User: Which surface of the Pasteurellaceae mannitol repressor protein does this nanobody cover?

Target: MLQQDQVIEKLSEIATVRGFLAFSTQQISEHIEQLIQRVFRKEDFALKSVVDSLFEHQGPLAELPVRLKLLLGLGVISANTYEDVNAFFQFKLALSDEVEEPTFSSPPVIYFVQQLHCVDLISIPQFSEMKLLNNKDSMQFQMQQIRLEKIIKSSLILGVSEILRSLDVESPI

Starting nanobody: EVQLVESGGGLVQAGGSLRLSCVASGITVSEHGMAWYRQPPGNERDWVATIWRSLKMYADSVKGRFTVSRDNAKNTLYLQMNSLEPEDTATYYCWDWDDYIWGQGTLVTVSS

Backbone model:
Amino acid sequence: MLQQDQVIEKLSEIATVRGFLAFSTQQISEHIEQLIQRVFRKEDFALKSVVDSLFEHQGPLAELPVRLKLLLGLGVISANTYEDVNAFFQFKLALSDEVEEPTFSSPPVIYFVQQLHCVDLISIPQFSEMKLLNNKDSMQFQMQQIRLEKIIKSSLILGVSEILRSLDVESPI
Amino acid sequence: EVQLVESGGGLVQAGGSLRLSCVASGITVSEHGMAWYRQPPGNERDWVATIWRSLKMYADSVKGRFTVSRDNAKNTLYLQMNSLEPEDTATYYCWDWDDYIWGQGTLVTVSS
Repeated sequence: MLQQDQVIEKLSEIATVRGFLAFSTQQISEHIEQLIQRVFRKEDFALKSVVDSLFEHQGPLAELPVRLKLLLGLGVISANTYEDVNAFFQFKLALSDEVEEPTFSSPPVIYFVQQLHCVDLISIPQFSEMKLLNNKDSMQFQMQQIRLEKIIKSSLILGVSEILRSLDVESPI
Repeated sequence: EVQLVESGGGLVQAGGSLRLSCVASGITVSEHGMAWYRQPPGNERDWVATIWRSLKMYADSVKGRFTVSRDNAKNTLYLQMNSLEPEDTATYYCWDWDDYIWGQGTLVTVSS
């Protein structure tokens, strides 16, 4: 499992939205698995064996949606964290049906970011301020789009970092 | 040159339905990222729905009740609003993401 600084660095190097979501959801899944182990793992030999069998591959609690609902129901993760993790996985799935590769400033990405609790929307430019640039072919408009892509990607990196920190609870119960 | 004209707003009772239209000129609606926003009285504009290529996305407050769609032959974006609640009362705006253009809005009032 990668440390948070390594996750941030790798996310910064990823150029595509699909690649970003693939890596982000992989990291979230690994953190959820480790959190499950911390919540349900016991030093008691018999109980450990039972818990391990529930969460193993093919076990009844192996599926990510089931794991998320369990953690939410136990109060280990917040509703905001639960919703944000779901949003990441749902957006990744939605993009798998689309052949066009979005940029980080494409409308679906902007609106995905706006639904996240882990992202501070104050740092993202308001759409109404963007309408002040009337010529979409101008150098000024092109530079605004480049800035917007960087702001959105940076916001998402910080958002993933916040989700992973929320999942990194050493003694959840 | 690029114009978005919303229509279909009006007064409707809670639980009712309404379909908003946004007729576009100067662009091809299917080639652009398009969105609906709404501005409740005395509040900021809030995002409602987006359509981009095959993707449709909705704000949590309207999921399952509202549907965004388009008719390419008419170059028109639609917002089908079902199970309307008084909290849906707002001026609804069409937004063209690619050109950064708003329409003038259409008022929806939901009475109890």

Advisor: It covers a largely hydrophobic, helical patch of the target around F91, L95, P107, P108, Y111 and F127, bordered by an acidic loop carrying E98 and E100. Every structure and effect on binding described here comes from prediction rather than laboratory testing. Numbering is sequential along each chain, with no antibody scheme. Changes are always in the binder, and each mutant is compared with the reference, the best design so far.

User: Where does T50K stand relative to the starting reference?

Advisor: Far behind in predicted binding. The binder's T50, in CDR2, rests against the target's Y111, and with lysine there is no reliable pose. A long, charged side chain probably fits poorly beside that ring.

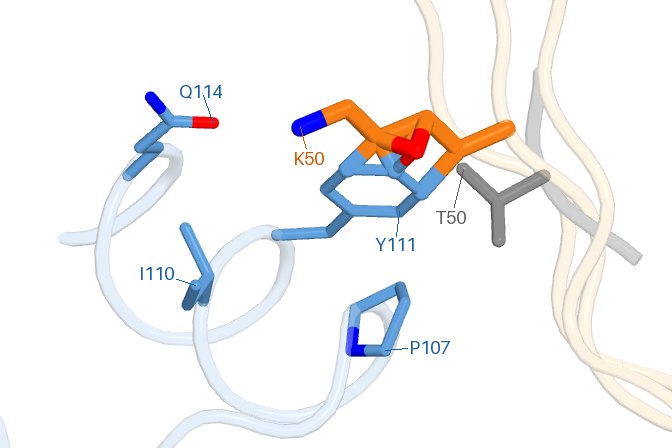
T50K near the target's P107, I110, Y111 and Q114, with the old side chain gray, the new one orange and target residues blue. In every panel, a dashed line is a polar contact in that particular model; only those that persist from model to model count as bonds in the text.

User: Would you keep D98V or drop it?

Advisor: Drop it; predicted binding suffers badly. The binder's D98, in CDR3, only grazes the target's K136 and F141, yet the mutant has no convincing placement. Losing a negative charge near K136 may matter in this setting, but such light contacts leave the size of the loss unexplained.

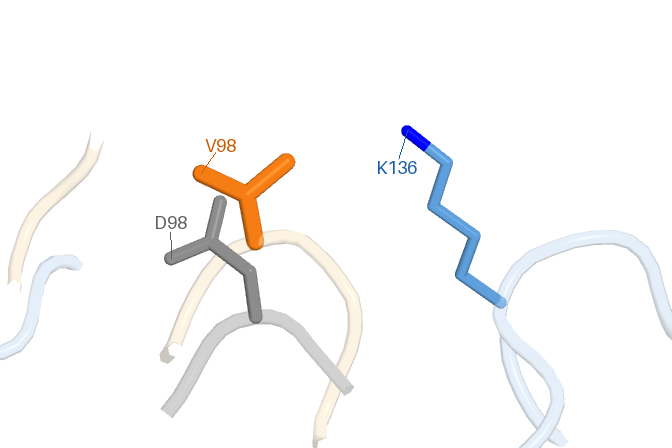
D98V beside the target's K136.

User: Does W52R/A59S/W97K leave affinity intact?

Advisor: No, predicted affinity drops sharply, and the pose becomes uncertain. The binder's W52 lies across the target's E98, E100, P102, P107 and P108, while its W97 covers P107, I110 and F127. Binder A59 has no stable contact. Putting charges where two rings cover nonpolar surface is a plausible cause, though the changes cannot be separated.

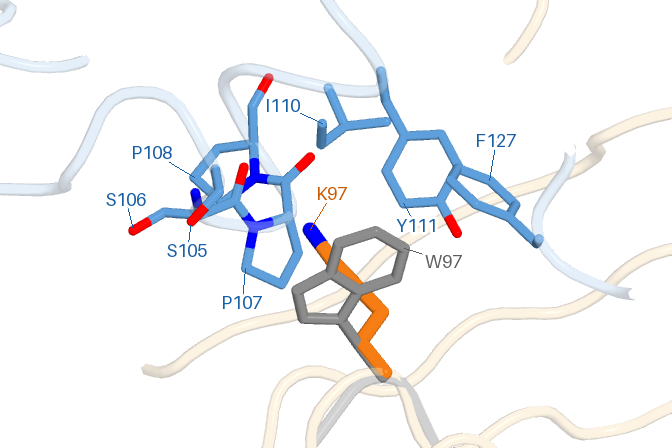
W97K, overlaid on the reference pose, near the target's P107, I110, Y111 and F127.

User: How does G33F/S54E/D99E compare with the reference?

Advisor: It is predicted to fall behind, with no dependable pose. Phenylalanine may crowd the target's P107, which the binder's G33 just brushes. S54E replaces a hydrogen-bond partner of the target's E98 with a like charge, and D99E lengthens a side chain salt-bridged to the target's K136. Any of these could contribute.

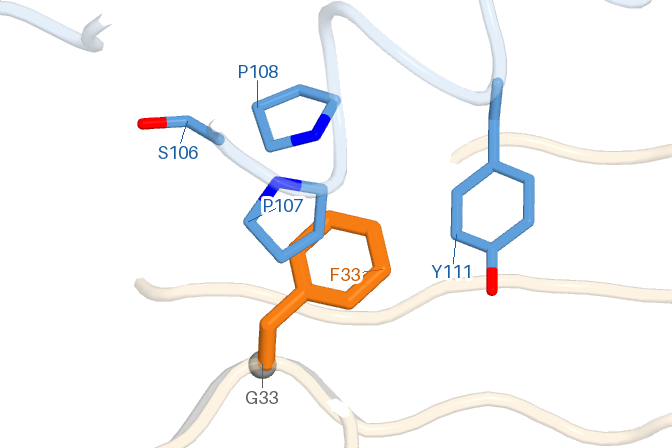
G33F, overlaid on the reference pose, near the target's P107, P108 and Y111.

User: Is T50N/W52V/W97I one to keep?

Advisor: No; modelled binding suffers greatly, and the binder finds no clear position. Valine and isoleucine are hydrophobic but offer less surface than the tryptophans that meet the target's prolines, and asparagine puts an amide where threonine meets its Y111. Lost packing is a reasonable guess, with no single change to blame.

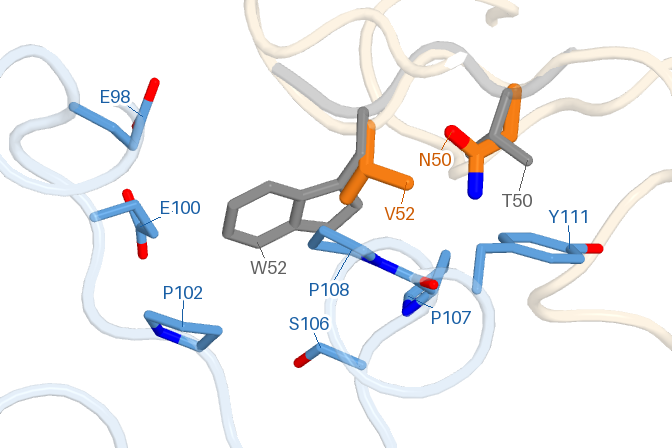
W52V and T50N, overlaid on the reference pose, near the target's E98, P102, P107 and Y111.

User: Does affinity survive W97V/D98V/Y100F?

Advisor: Yes, predicted affinity is about the same, so the reference stays. The binder's V97 retains the target's P107 and I110 and adds packing and a backbone hydrogen bond with Y111. Binder F100 leaves the target's M130, K131 and Q145 for F127, which tryptophan covered before, while V98 skims P107 and L132.

Elsewhere, the binder's G33 and Y37 gain hydrogen bonds to the target's Y111 and Q114, but its D99 loses the salt bridge to K136. D98V, so costly alone, is tolerated here, perhaps because CDR3 rearranges.

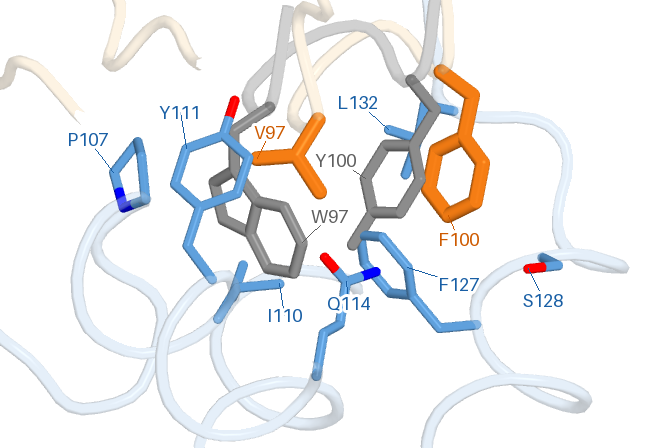
W97V and Y100F near the target's P107, I110, Y111 and F127, with the old binder overlaid on the new pose.

User: Where does T50S/W95F/W97L stand?

Advisor: Far behind in predicted binding, without a trustworthy pose. All three side chains shrink: one against the target's Y111 and two against its F127. Their combined loss of packing may be too much, although the previous mutant shows that binder position 97 can be smaller in some settings.

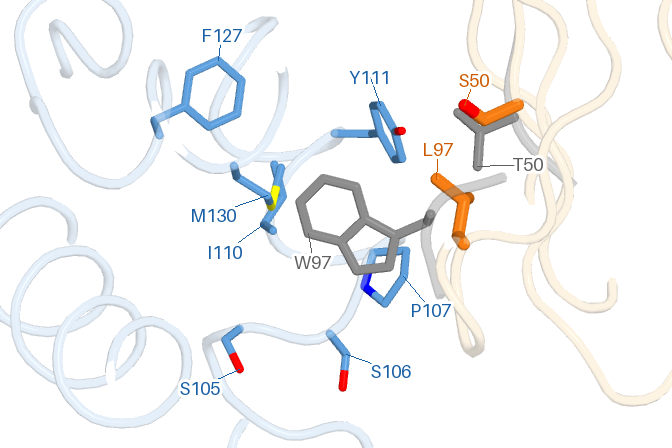
W97L and T50S near the target's P107, I110, Y111 and F127.

User: Would you keep or drop R53H?

Advisor: Keep it; predicted binding improves greatly, and this becomes the reference. Arginine and histidine at this CDR2 position both lie against the target's E98 and E100, so the contacts do not explain the gain. Arginine forms no salt bridge there despite its charge, and a compact ring may simply sit better on the loop.

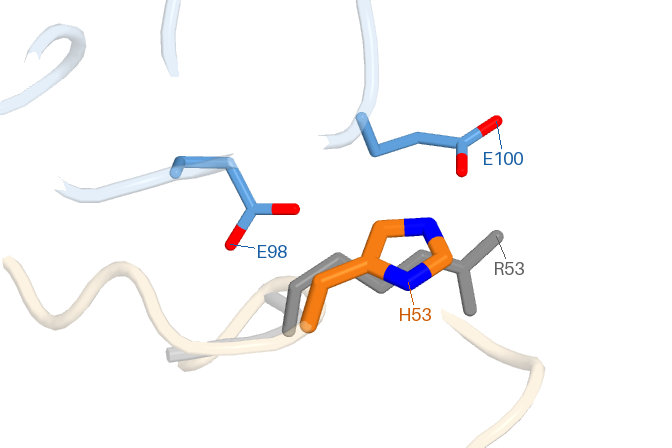
R53H beside the target's E98 and E100.

User: Does W95R preserve affinity?

Advisor: No, computed affinity drops. In the current reference, the binder's W95 leans on the target's K131. Arginine hardly reaches it, and the binder's W52 also loses the target's S106. A broad, neutral ring probably suits the lysine's hydrocarbon stem better than another positive charge does.

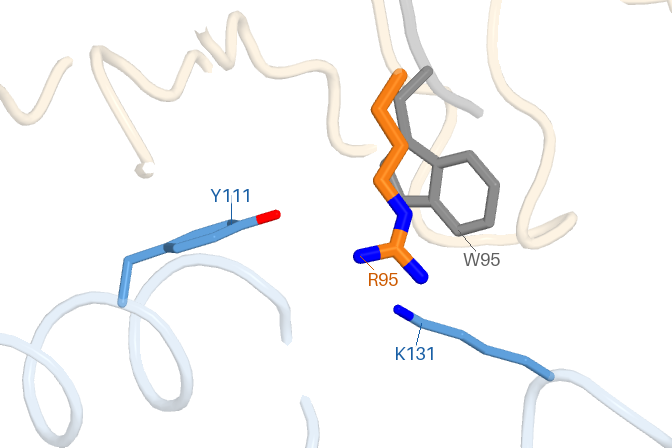
W95R near the target's Y111 and K131.

User: How does G33H/Y58F/Y100F rank against the reference?

Advisor: Far behind in predicted binding, with no credible pose. Histidine adds bulk beside the target's P107, and Y58F alters a faint contact with its Q115. Y100F removes the hydroxyl that bonds to the target's Q145, from a ring lying on M130, K131 and F141. Since Y100F appeared in a tolerated mutant, crowding at binder position 33 is a suspect, though unproven.

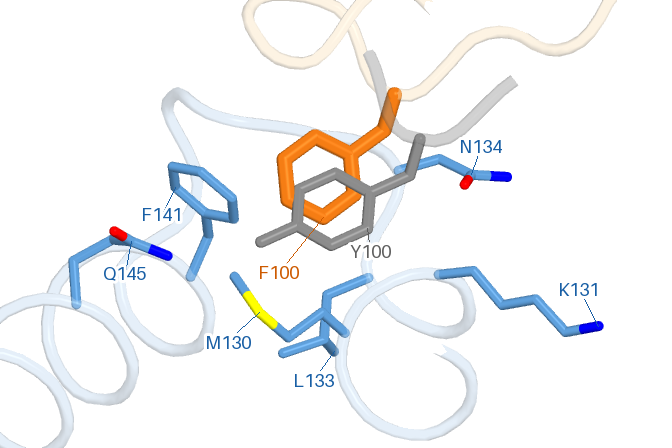
Y100F near the target's M130, K131, F141 and Q145.

User: Keep V29I or drop it?

Advisor: Either way; predicted binding hardly shifts, and the reference keeps valine. Neither side chain makes lasting contact with the target from this CDR1 position. The binder's Y100 loses the target's K131, at no apparent cost.

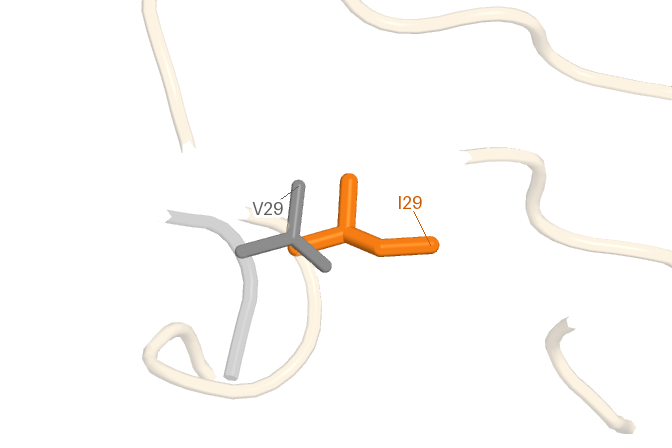
V29I, with no target residue near enough to draw.

User: Is affinity intact with W52S/W95D/Y100E?

Advisor: No, predicted affinity falls steeply, and no pose is well supported. Serine cannot span the target's acidic loop and prolines as tryptophan does, and two acids replace rings lying against its K131. The nearby positive charge evidently does not rescue the combination, which probably gives up too much packing.

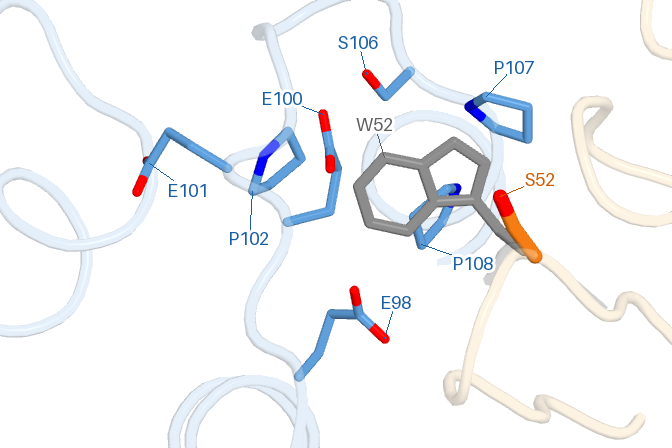
W52S, overlaid on the reference pose, near the target's E98, E100, P102, P107 and P108.

User: Where does T28D/H32D/G33A stand?

Advisor: Ahead in predicted binding, so all three CDR1 changes enter the reference. Binder positions 28 and 32 have no steady contact before or after, while alanine packs against the target's P107, which glycine only brushed. The binder's W52 gains the target's E101 but loses S106 and P107, and its W97 loses F127. A methyl group may fill a gap too small for the rings tried earlier, but the credit belongs to the set.

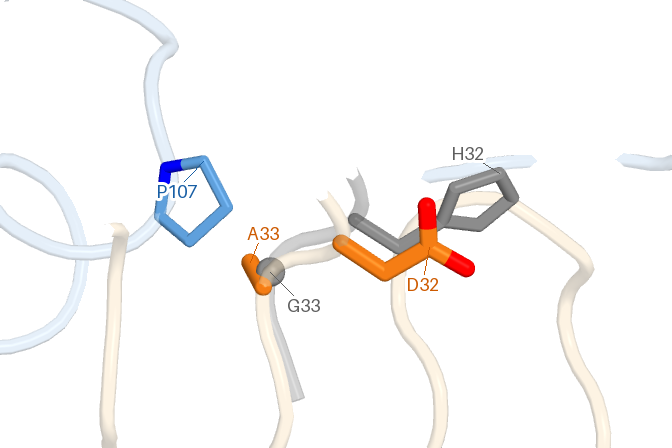
G33A and H32D, with the target's P107.

User: Would you keep S54D/L55D/Y58H?

Advisor: Drop it; predicted binding suffers heavily, and the placement is unresolved. Aspartate at binder position 54 probably repels the target's E98, to which serine hydrogen-bonds. L55D brings charge onto the target's nonpolar A94, L95 and P108, while Y58H alters only a glancing contact with Q115. Both acids look unsuitable, but neither is tested alone.

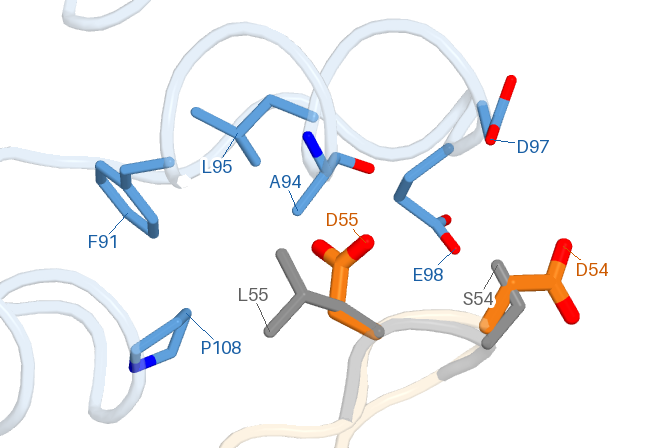
L55D and S54D, overlaid on the reference pose, near the target's A94, L95, E98 and P108.

User: Does Y100G leave affinity intact?

Advisor: Predicted affinity actually increases, making this the reference. The binder's tyrosine was resting on the target's F141; glycine has no steady contact, and the pose shifts. Binder W52 regains the target's P107 and loses E101, H53 loses E98, and W97 loses a hydrogen bond to Y111. These contacts do not clearly explain the gain, though glycine may let CDR3 settle more comfortably.

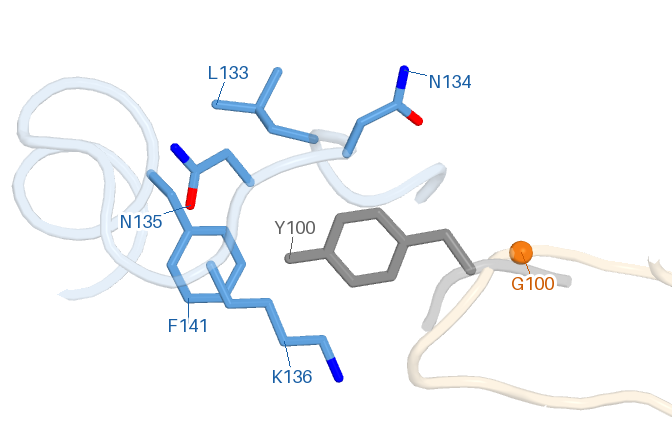
Y100G near the target's K136 and F141.

User: How does A35G/S54D/D98S compare?

Advisor: It is far behind in predicted binding and lacks a reliable pose. A35G removes a light touch on the target's Y111, and S54D again sets an acid against its E98. The binder's D98 now forms a salt bridge and a backbone hydrogen bond with the target's K136, and serine cannot supply that charge. Either of the last two changes could plausibly account for the loss.

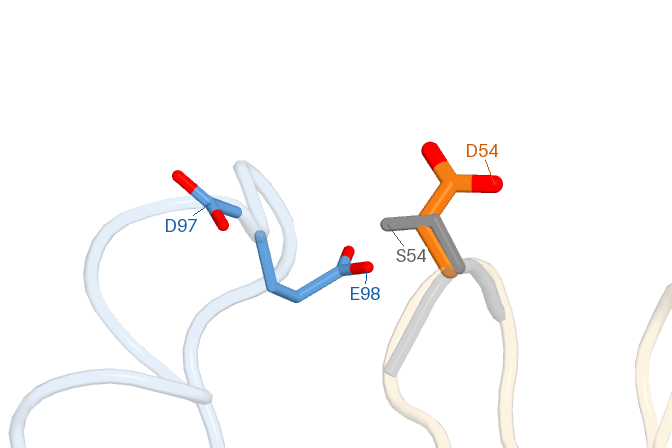
S54D, overlaid on the reference pose, beside the target's D97 and E98.

User: Which design is best overall?

Advisor: The one carrying T28D/H32D/G33A/R53H/Y100G. It is predicted to bind far better than the start, with a confidently modelled interface.

Final nanobody: EVQLVESGGGLVQAGGSLRLSCVASGIDVSEDAMAWYRQPPGNERDWVATIWHSLKMYADSVKGRFTVSRDNAKNTLYLQMNSLEPEDTATYYCWDWDDGIWGQGTLVTVSS

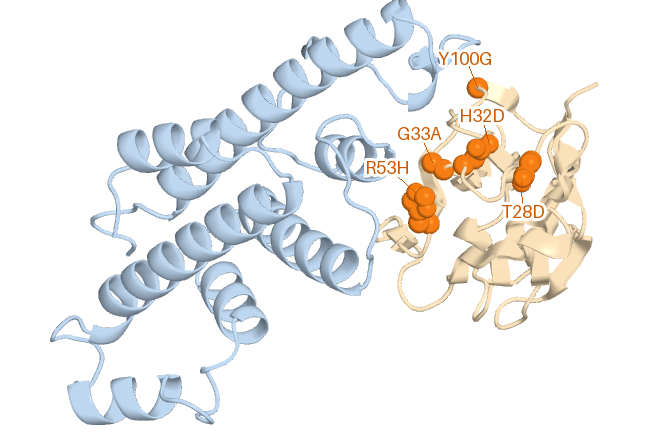
The whole final complex, target pale blue and binder pale orange, with side chains that differ from the start as orange spheres.

User: What does this target want from a binder?

Advisor: The predictions favor hydrophobic cover for its helical patch. The binder's W52 spans the target's prolines and acidic loop, while L55 and M57 cover F91, A94, L95 and P108. Binder Y37, W47 and T50 surround the target's Y111, and W95, W97 and W102 meet its F127, although valine at 97 is tolerated in one combination.

At the edges, they favor histidine at binder position 53, a small neutral hydrogen-bond donor at 54 for the target's E98, and aspartate at 98 for its K136. Small residues suit binder positions 33 and 100: alanine against the target's P107, and glycine in CDR3.

They disfavor positive charge at binder positions 50 and 95. With less certainty, since these changes come in groups, they also argue against rings at 33, acids at 54 or 55, and replacing W52.